User: Which surface of the target does this 88-residue minibinder cover? The target is a LuxR family transcriptional regulator from Brevibacillus laterosporus, or possibly one domain of it.

Target sequence: MDQALSLPITLIVAPACYGKTTSVGLWIKENQKCVGWLSLDTQDNEYIRFWSHLIASLEVVLPGVTEKCSLILDRGYQDSFSLINTLIEHMQLVKKTVVFVLDDLHVIYRNDILESLTWLIEYLPHHVHLLVTARTDPPLPIVKWRARGQIASKVSPSVHLQM

Starting design: SPHVHVSTIEEGKEAFAAIEKELKEKGADGMSEKEAKDLYKKMYSALESFYENNIGDPEAEELYKKAHKLWMNVHAARGQVLDKKRNQ

Backbone model:
Amino acid sequence: MDQALSLPITLIVAPACYGKTTSVGLWIKENQKCVGWLSLDTQDNEYIRFWSHLIASLEVVLPGVTEKCSLILDRGYQDSFSLINTLIEHMQLVKKTVVFVLDDLHVIYRNDILESLTWLIEYLPHHVHLLVTARTDPPLPIVKWRARGQIASKVSPSVHLQM
Amino acid sequence: SPHVHVSTIEEGKEAFAAIEKELKEKGADGMSEKEAKDLYKKMYSALESFYENNIGDPEAEELYKKAHKLWMNVHAARGQVLDKKRNQ
């Protein structure tokens, strides 16, 4: 496995205009990974909108995932456990390495989104890797994940990613 | 200085209580952008140092769960402050 993808989550935290999005985009192009990509904005602070966009962006790397998740998604946060488990089950059927980018995660502050996203990350299959860009550390369990060696973190975009 | 260093569980209780008090008194509507960013830095630095200095203590694990919820609330308040600026 590529050393840059040895961990389930890579967090790239830097102030605006430090080129973190560009750096991730160049790494993807150079490595020609099969990649889902979601750039977030403040309108994505709604549970169904967030997961609809995320699942749609995953379709390119997880064919059929949108159809499989659509009815569960329409039921909202109360069915988030079923949504996340269905997504994980679909990921487990794909044998190739999957890379997914969440760009600008710092704009998301809804608890229902952050809690469901935490569930997904905790149970990501070993061949699925999440790259996150943010301006500040988001309130995911990153302090615990760092202590357990489960997260790769970059604080400055001028520091080479292991990608 | 917006950074808070926490060494002990008792220091953590005090720091998180002070942060929660500030959040409740001001709310997102009552904070400037600078105040919201500063409160976030206090929260994160206190939480990080608290956890690193108290790894393995069951009481620290219970306080960390409460502090993480506070962190989510501080983050939400900061997000609301920044969203109002973007929508102006």

Expert: It lies across a proline-rich loop, T136 to P141, and the start of the following helix, including V143 and K144. It also reaches a neighbouring patch around target Y109, N111 and L114. The binder's second and third helices supply the contacts. Every structure and outcome here is a prediction, with no binding measurements behind it.

User: Would swapping in Y40H, Y51L and E61K together be expected to raise or lower binding relative to the starting design?

Expert: Lower it, most likely, and the variant has no reliable pose. In the starting design, binder Y40 hydrogen-bonds to the backbone of target D137, Y51 rests against target V143 and K144, and E61 forms a salt bridge with K144. A lysine at 61 could turn that attraction into repulsion, but the three swaps cannot be judged separately.

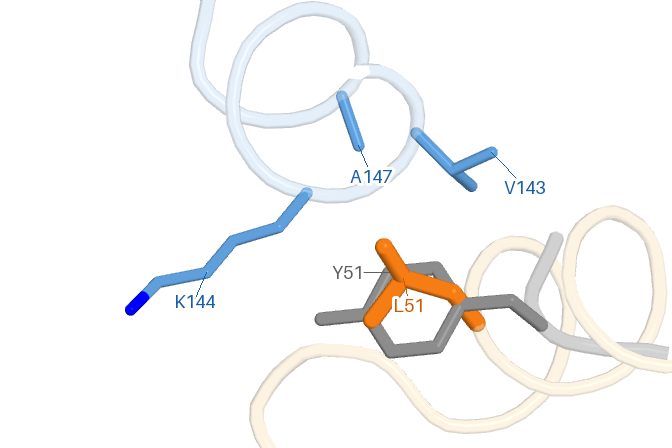
Y51L is shown near target V143, K144 and A147, with the old side chain gray, the new one orange and target residues blue. Here and below, any dashes link polar atoms that lie close in one sampled model; the discussion ignores those that don't recur across predictions.

User: Can the H75Y variant out-bind the starting design?

Expert: Yes, by a wide predicted margin. Binder H75, on the third helix, hydrogen-bonds to the backbone of target I108 and touches Y109 and P139. Tyrosine bonds to the backbone of H106 instead, keeps both ring contacts and adds T136 and P138. Its longer reach probably bridges the two target loops better, with an aromatic face that suits proline. Some neighbouring contacts shift, and H75Y is carried forward.

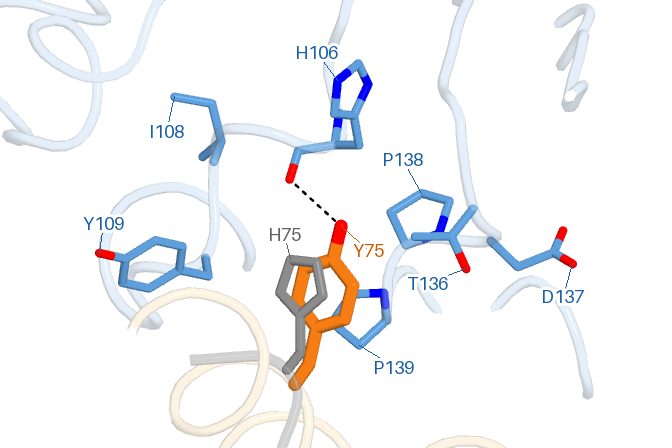
H75Y is shown with target H106, I108, Y109 and T136 to P139.

User: Does adding Y44R, A76S and Q80E disrupt association with the target?

Expert: Yes, severely in the prediction, which finds no convincing placement. Binder Y44 lies against target D137, I142 and V143 and hydrogen-bonds to R146, so an arginine there might be repelled by R146. Binder A76 grazes target Y109 and Q80 leans on it, so the damage could come from either end of the interface.

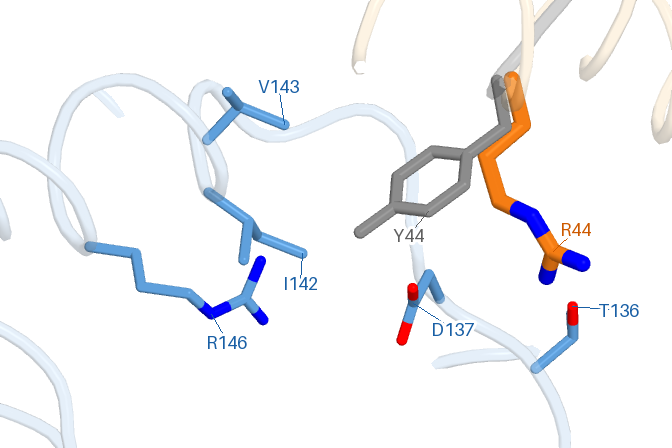
Y44R is shown with target D137, I142, V143 and R146.

User: Would Y64E with D83Y be expected to raise or lower binding relative to the best design so far?

Expert: Lower it sharply, most likely, with no dependable pose. Binder Y64 covers target V143 and K144, while D83 hydrogen-bonds to target Y109. Glutamate is a poor cover for valine, and tyrosine replaces a compact hydrogen-bond acceptor with a bulky ring. Either could matter.

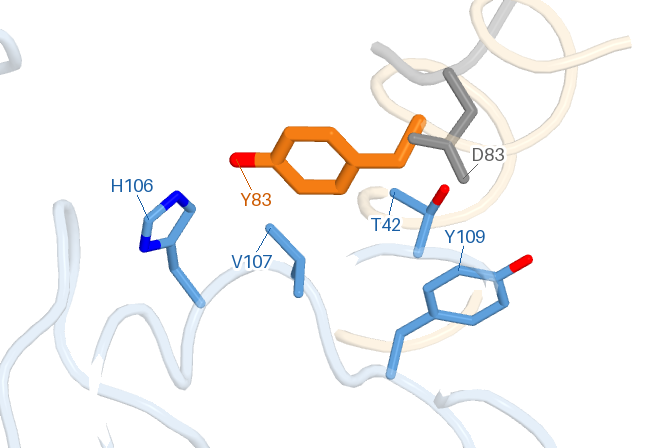
D83Y is shown with target T42, H106, V107 and Y109.

User: Can a variant with H68Y and K69V out-bind the best design so far?

Expert: No, it is predicted to fall far short, and its position on the target is uncertain. Binder H68 hydrogen-bonds to the backbone of target P139 and sits against L140 and P141, while K69 has no lasting contact. A larger ring may crowd the loop, though valine's weaker preference for helices could also contribute.

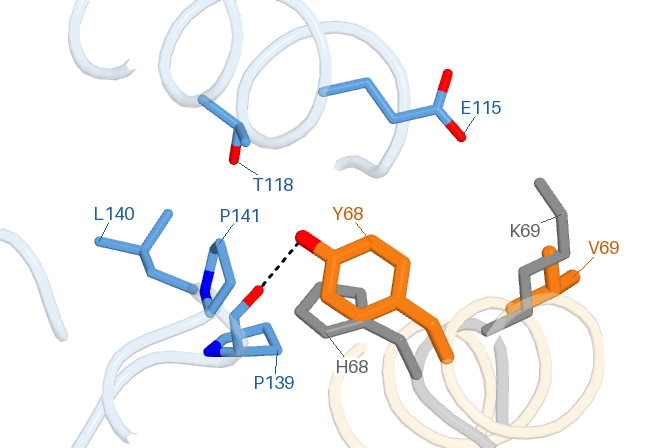
H68Y and K69V are shown with target E115, T118 and P139 to P141.

User: Do E52Y and Q80F disrupt association?

Expert: Yes, the modelled association is badly disrupted, leaving no trustworthy arrangement. Binder E52, on the second helix, has no regular partner on the target, and Q80 rests against target Y109. Both swaps put aromatic bulk in place of a flexible polar side chain, but the contacts do not reveal which causes trouble.

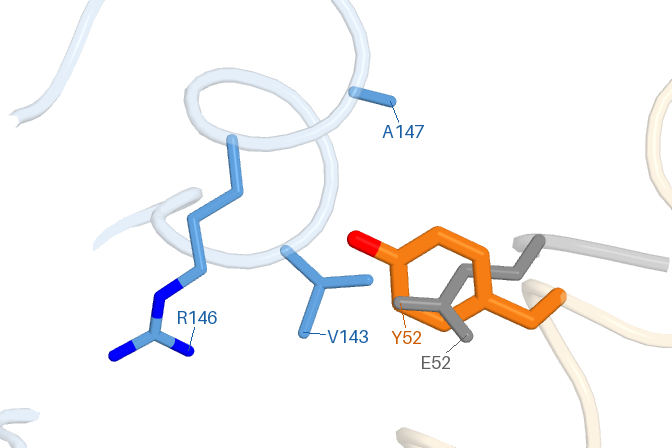
E52Y is shown with target V143, R146 and A147.

User: Is Y40V alone expected to raise or lower binding?

Expert: It is predicted to lower it, and by a lot. Binder Y40 hydrogen-bonds to the backbone of target D137, whereas the short, nonpolar valine makes no consistent contact. Binder Y44 gains a bond to D137, but the bond from binder H68 to target P139 and the salt bridge from binder E61 to target K144 both disappear. This suggests that Y40 helps seat the whole binder on the loop.

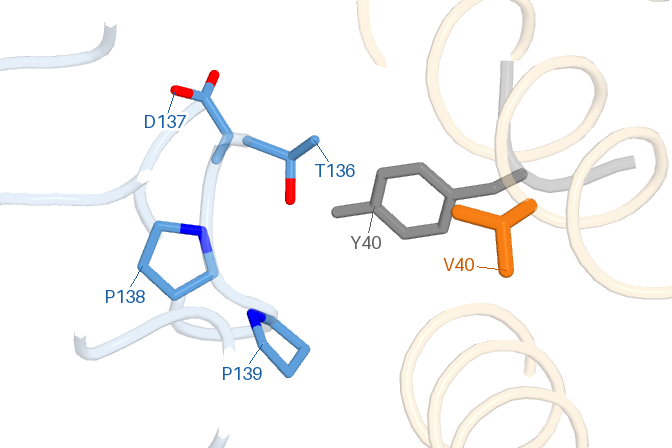
Y40V is shown with target T136 to P139.

User: Can the L82K variant out-bind the best design so far?

Expert: No, it falls well short in the prediction. Neither leucine nor lysine at binder position 82 keeps in touch with the target. Elsewhere, binder Y64 and W71 lose contact with target V143, and W71 trades target L140 for P138. The effect looks indirect, perhaps through the binder's own packing, but the contacts do not establish a cause.

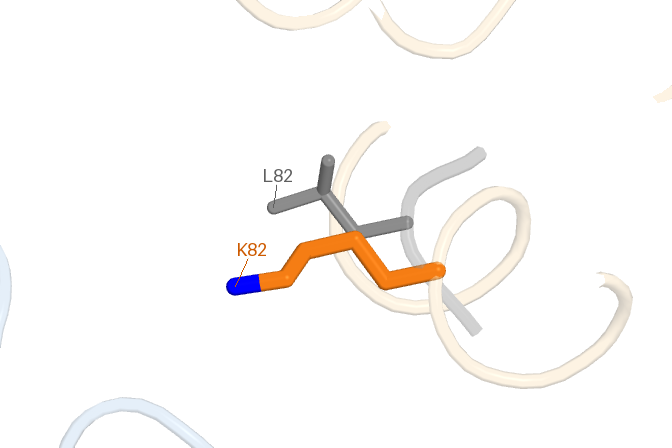
L82K is shown, with no target residue close enough to draw.

User: Does the combination of Y51D, N73T and Y75F disrupt association?

Expert: Yes, it is predicted to do so heavily, and no clear pose emerges. Aspartate replaces the binder ring lying over target V143, K144 and A147, and phenylalanine lacks the hydroxyl for bonding to the target H106 backbone. Binder N73 only brushes target N111. The ring and the hydroxyl are both plausible losses, but neither is isolated.

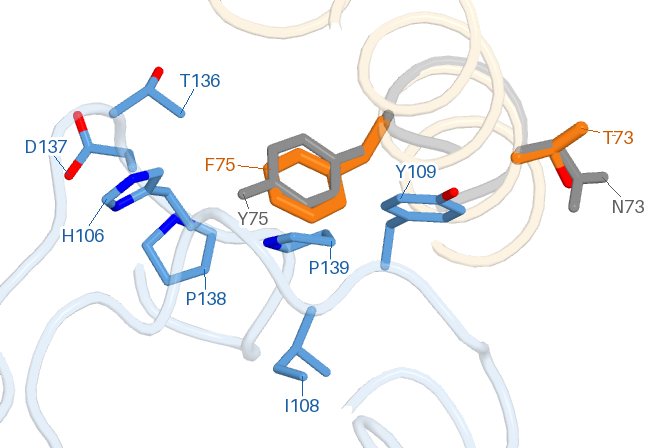
Y75F and N73T are laid onto the earlier design's pose, with target H106, I108, Y109 and T136 to P139.

User: Would D83E be expected to raise or lower binding?

Expert: Lower it, most likely. Glutamate keeps the charge and the hydrogen bond to target Y109, yet binder Y51 loses target A147 and binder W71 loses target V143. Accommodating the longer side chain may nudge the binder, loosening distant contacts.

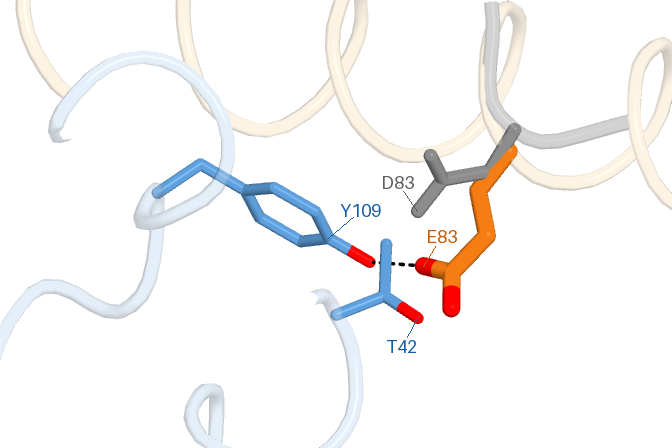
D83E is shown with target T42 and Y109.

User: Can W71I with A76L out-bind the best design so far?

Expert: No, its predicted binding is far weaker, with no settled pose. Binder W71 spreads over target P139, L140, I142 and V143, which a branched isoleucine is unlikely to match. Leucine also adds bulk where binder A76 skims target Y109, so the blame cannot be assigned.

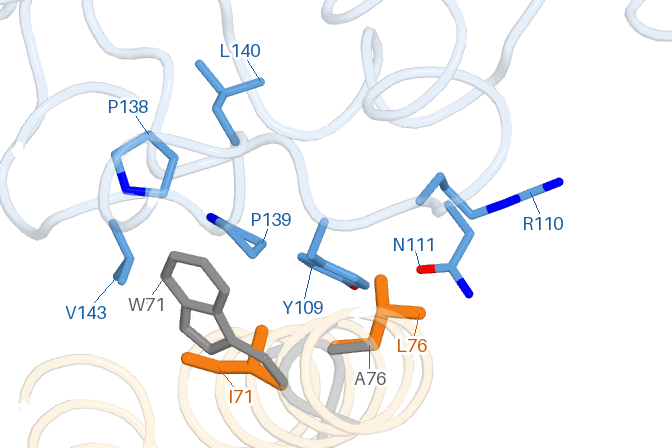
W71I and A76L are laid onto the earlier design's pose, with target Y109 to N111, P138 to L140 and V143.

User: Does Y64M disrupt association?

Expert: Yes, strongly, according to a prediction that cannot place the variant with confidence. Binder Y64 lies against target V143 and K144. Methionine is hydrophobic too, so the inference is that a broad, rigid ring suits the valine and the lysine's hydrocarbon stem better than a flexible chain.

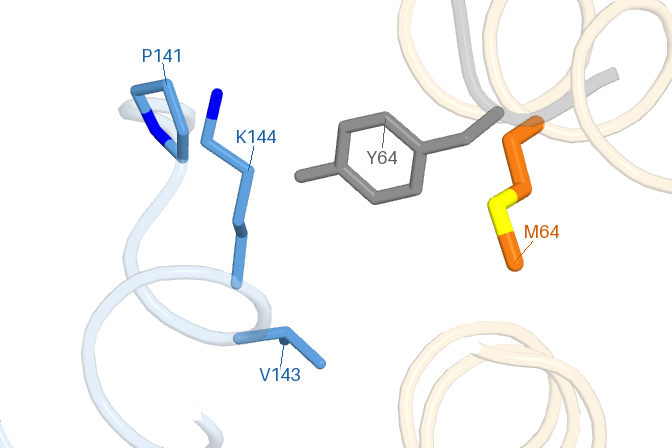
Y64M is shown with target P141, V143 and K144.

User: Is H68F predicted to raise or lower binding?

Expert: Lower it greatly, most likely, and the pose becomes unreliable. Phenylalanine cannot make binder H68's hydrogen bond to the target P139 backbone, and it brings a larger ring up to L140 and P141. The tyrosine variant also fares badly, so crowding is plausible, though this swap does not separate size from hydrogen bonding.

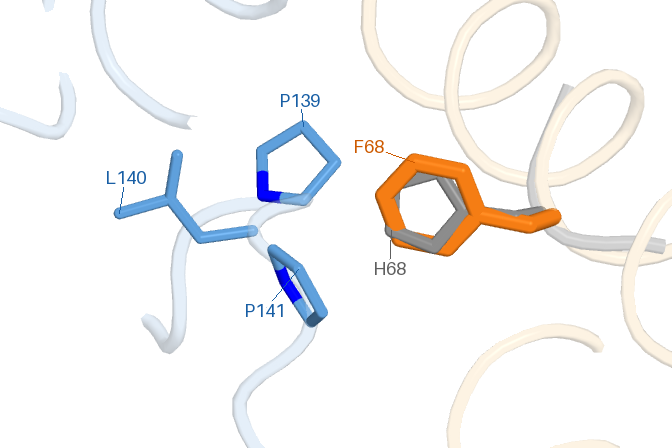
H68F is shown with target P139, L140 and P141.

User: Can the Y75D variant out-bind the best design so far?

Expert: No, it is predicted to trail far behind, without a credible pose. Aspartate lacks the ring that meets target Y109, T136, P138 and P139, and is probably too short to reach the H106 backbone. It also brings a negative charge near target D137.

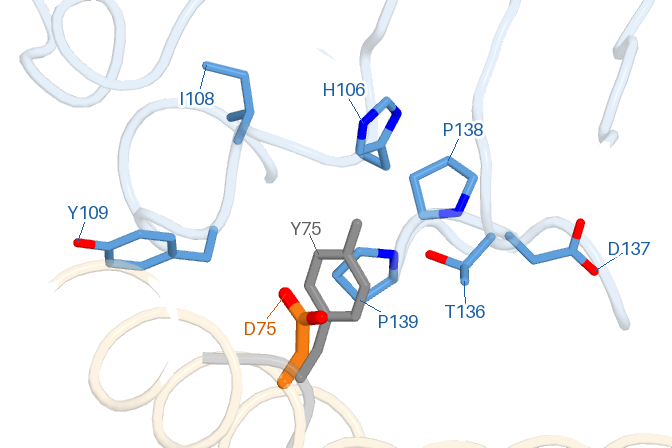
Y75D is shown with target H106, I108, Y109 and T136 to P139.

User: Does W71F disrupt association?

Expert: Yes, the computed loss is large, and no firm placement is found. Phenylalanine keeps binder position 71 aromatic but may not reproduce tryptophan's fit across target P139, L140, I142 and V143. With these neighbours, a smaller ring is evidently no substitute.

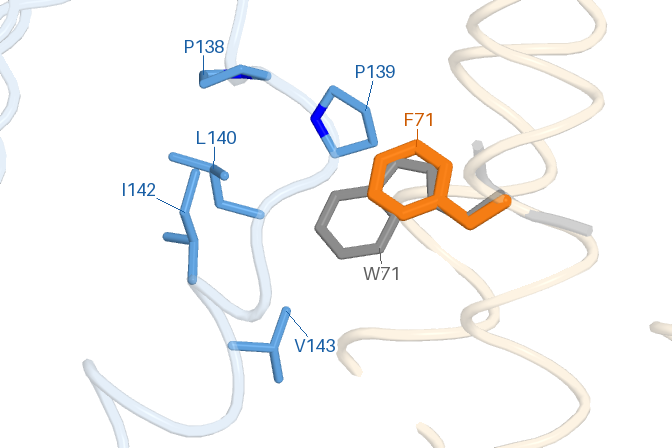
W71F is shown with target P138 to L140, I142 and V143.

User: Would Y51I with D83S be expected to raise or lower binding?

Expert: The predicted effect is a substantial drop, with the pose left in doubt. Isoleucine offers less surface than binder Y51 to target V143, K144 and A147, and serine may not preserve binder D83's bond to target Y109. Every variant so far that replaces Y51 loses ground, though always with other swaps alongside.

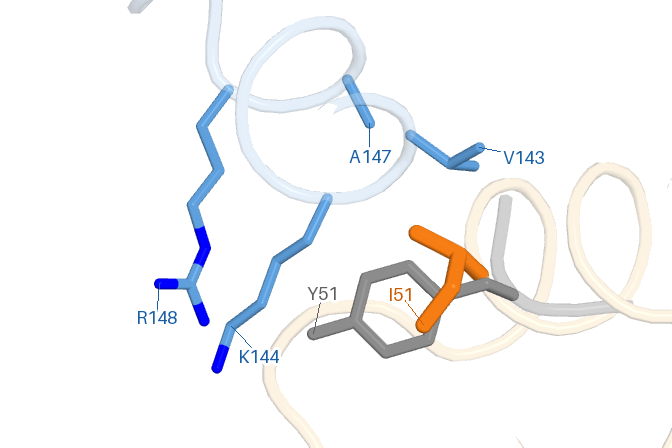
Y51I is shown with target V143, K144, A147 and R148.

User: Can a variant with E62V, A76Q and K85E out-bind the best design so far?

Expert: Yes, it is predicted to. Where binder A76 only grazes target Y109, glutamine lies against the ring and hydrogen-bonds to the N111 backbone. Binder N73 also gains a bond to N111 and M72 reaches target E115, although Y44 loses its bond to target R146. Positions 62 and 85 have no persistent target contact before or after. Q76 is the likeliest contributor, but it is not tested alone, and all three swaps are carried forward.

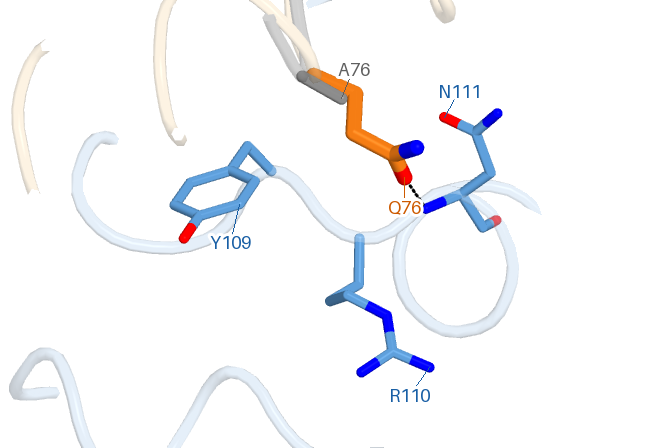
A76Q is shown with target Y109, R110 and N111.

User: Does adding H68L and W71S disrupt association?

Expert: No, association is predicted to improve, and both swaps are kept. Binder L68 stays against target L140 and P141 but gives up the bond to P139, while S71 retains only a light touch on P139. Meanwhile binder Y40 gains contact with P139, and binder E48 meets target V143 and forms a salt bridge with R146. Binder Y44 and Y51 shed some contacts.

Removing bulk at both positions may let the helices settle differently on the loop. Neither swap is isolated, but the pair shows that the histidine's bond and the tryptophan are dispensable in this setting.

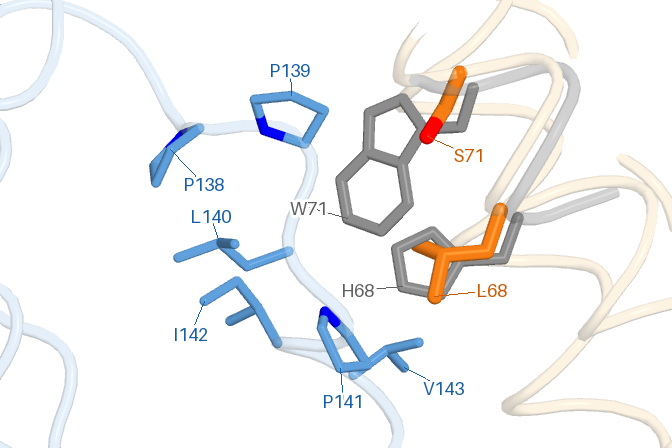
H68L and W71S are shown with target P138 to V143.

User: Which design comes out best overall?

Expert: The one carrying E62V, H68L, W71S, H75Y, A76Q and K85E. It is predicted to bind far better than the starting design, and its interface is modelled with confidence.

Final design: SPHVHVSTIEEGKEAFAAIEKELKEKGADGMSEKEAKDLYKKMYSALESFYENNIGDPEAEVLYKKALKLSMNVYQARGQVLDKERNQ

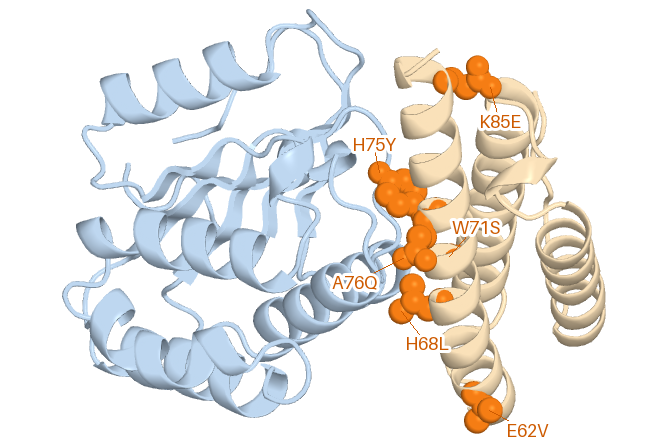
The final complex is shown with the target pale blue, the binder pale orange and the side chains that differ from the start as orange spheres.

User: So what does this target want from a binder?

Expert: The predictions favor tyrosines that combine ring contacts with hydrogen bonds to exposed backbone. Binder Y75 bridges target Y109 and P139 while bonding to H106, and binder Y40 bonds to D137. Over target V143 and K144 they favor broad rings, at binder position 64 and, less directly supported, 51.

Around target Y109 and N111, the favored design uses polar side chains: binder N73, Q76, Q80 and D83, where aspartate does better than glutamate. Binder M72 covers target L114 and P139, and salt bridges join binder E48 to target R146 and binder K69 to target E115. Beside the proline-rich loop, leucine at 68 and serine at 71 are favored as a pair.

The predictions argue against phenylalanine alone at 68 or 71, valine at 40, methionine at 64 and aspartate at 75. They also disfavor lysine at 82, even though that position makes no direct contact with the target.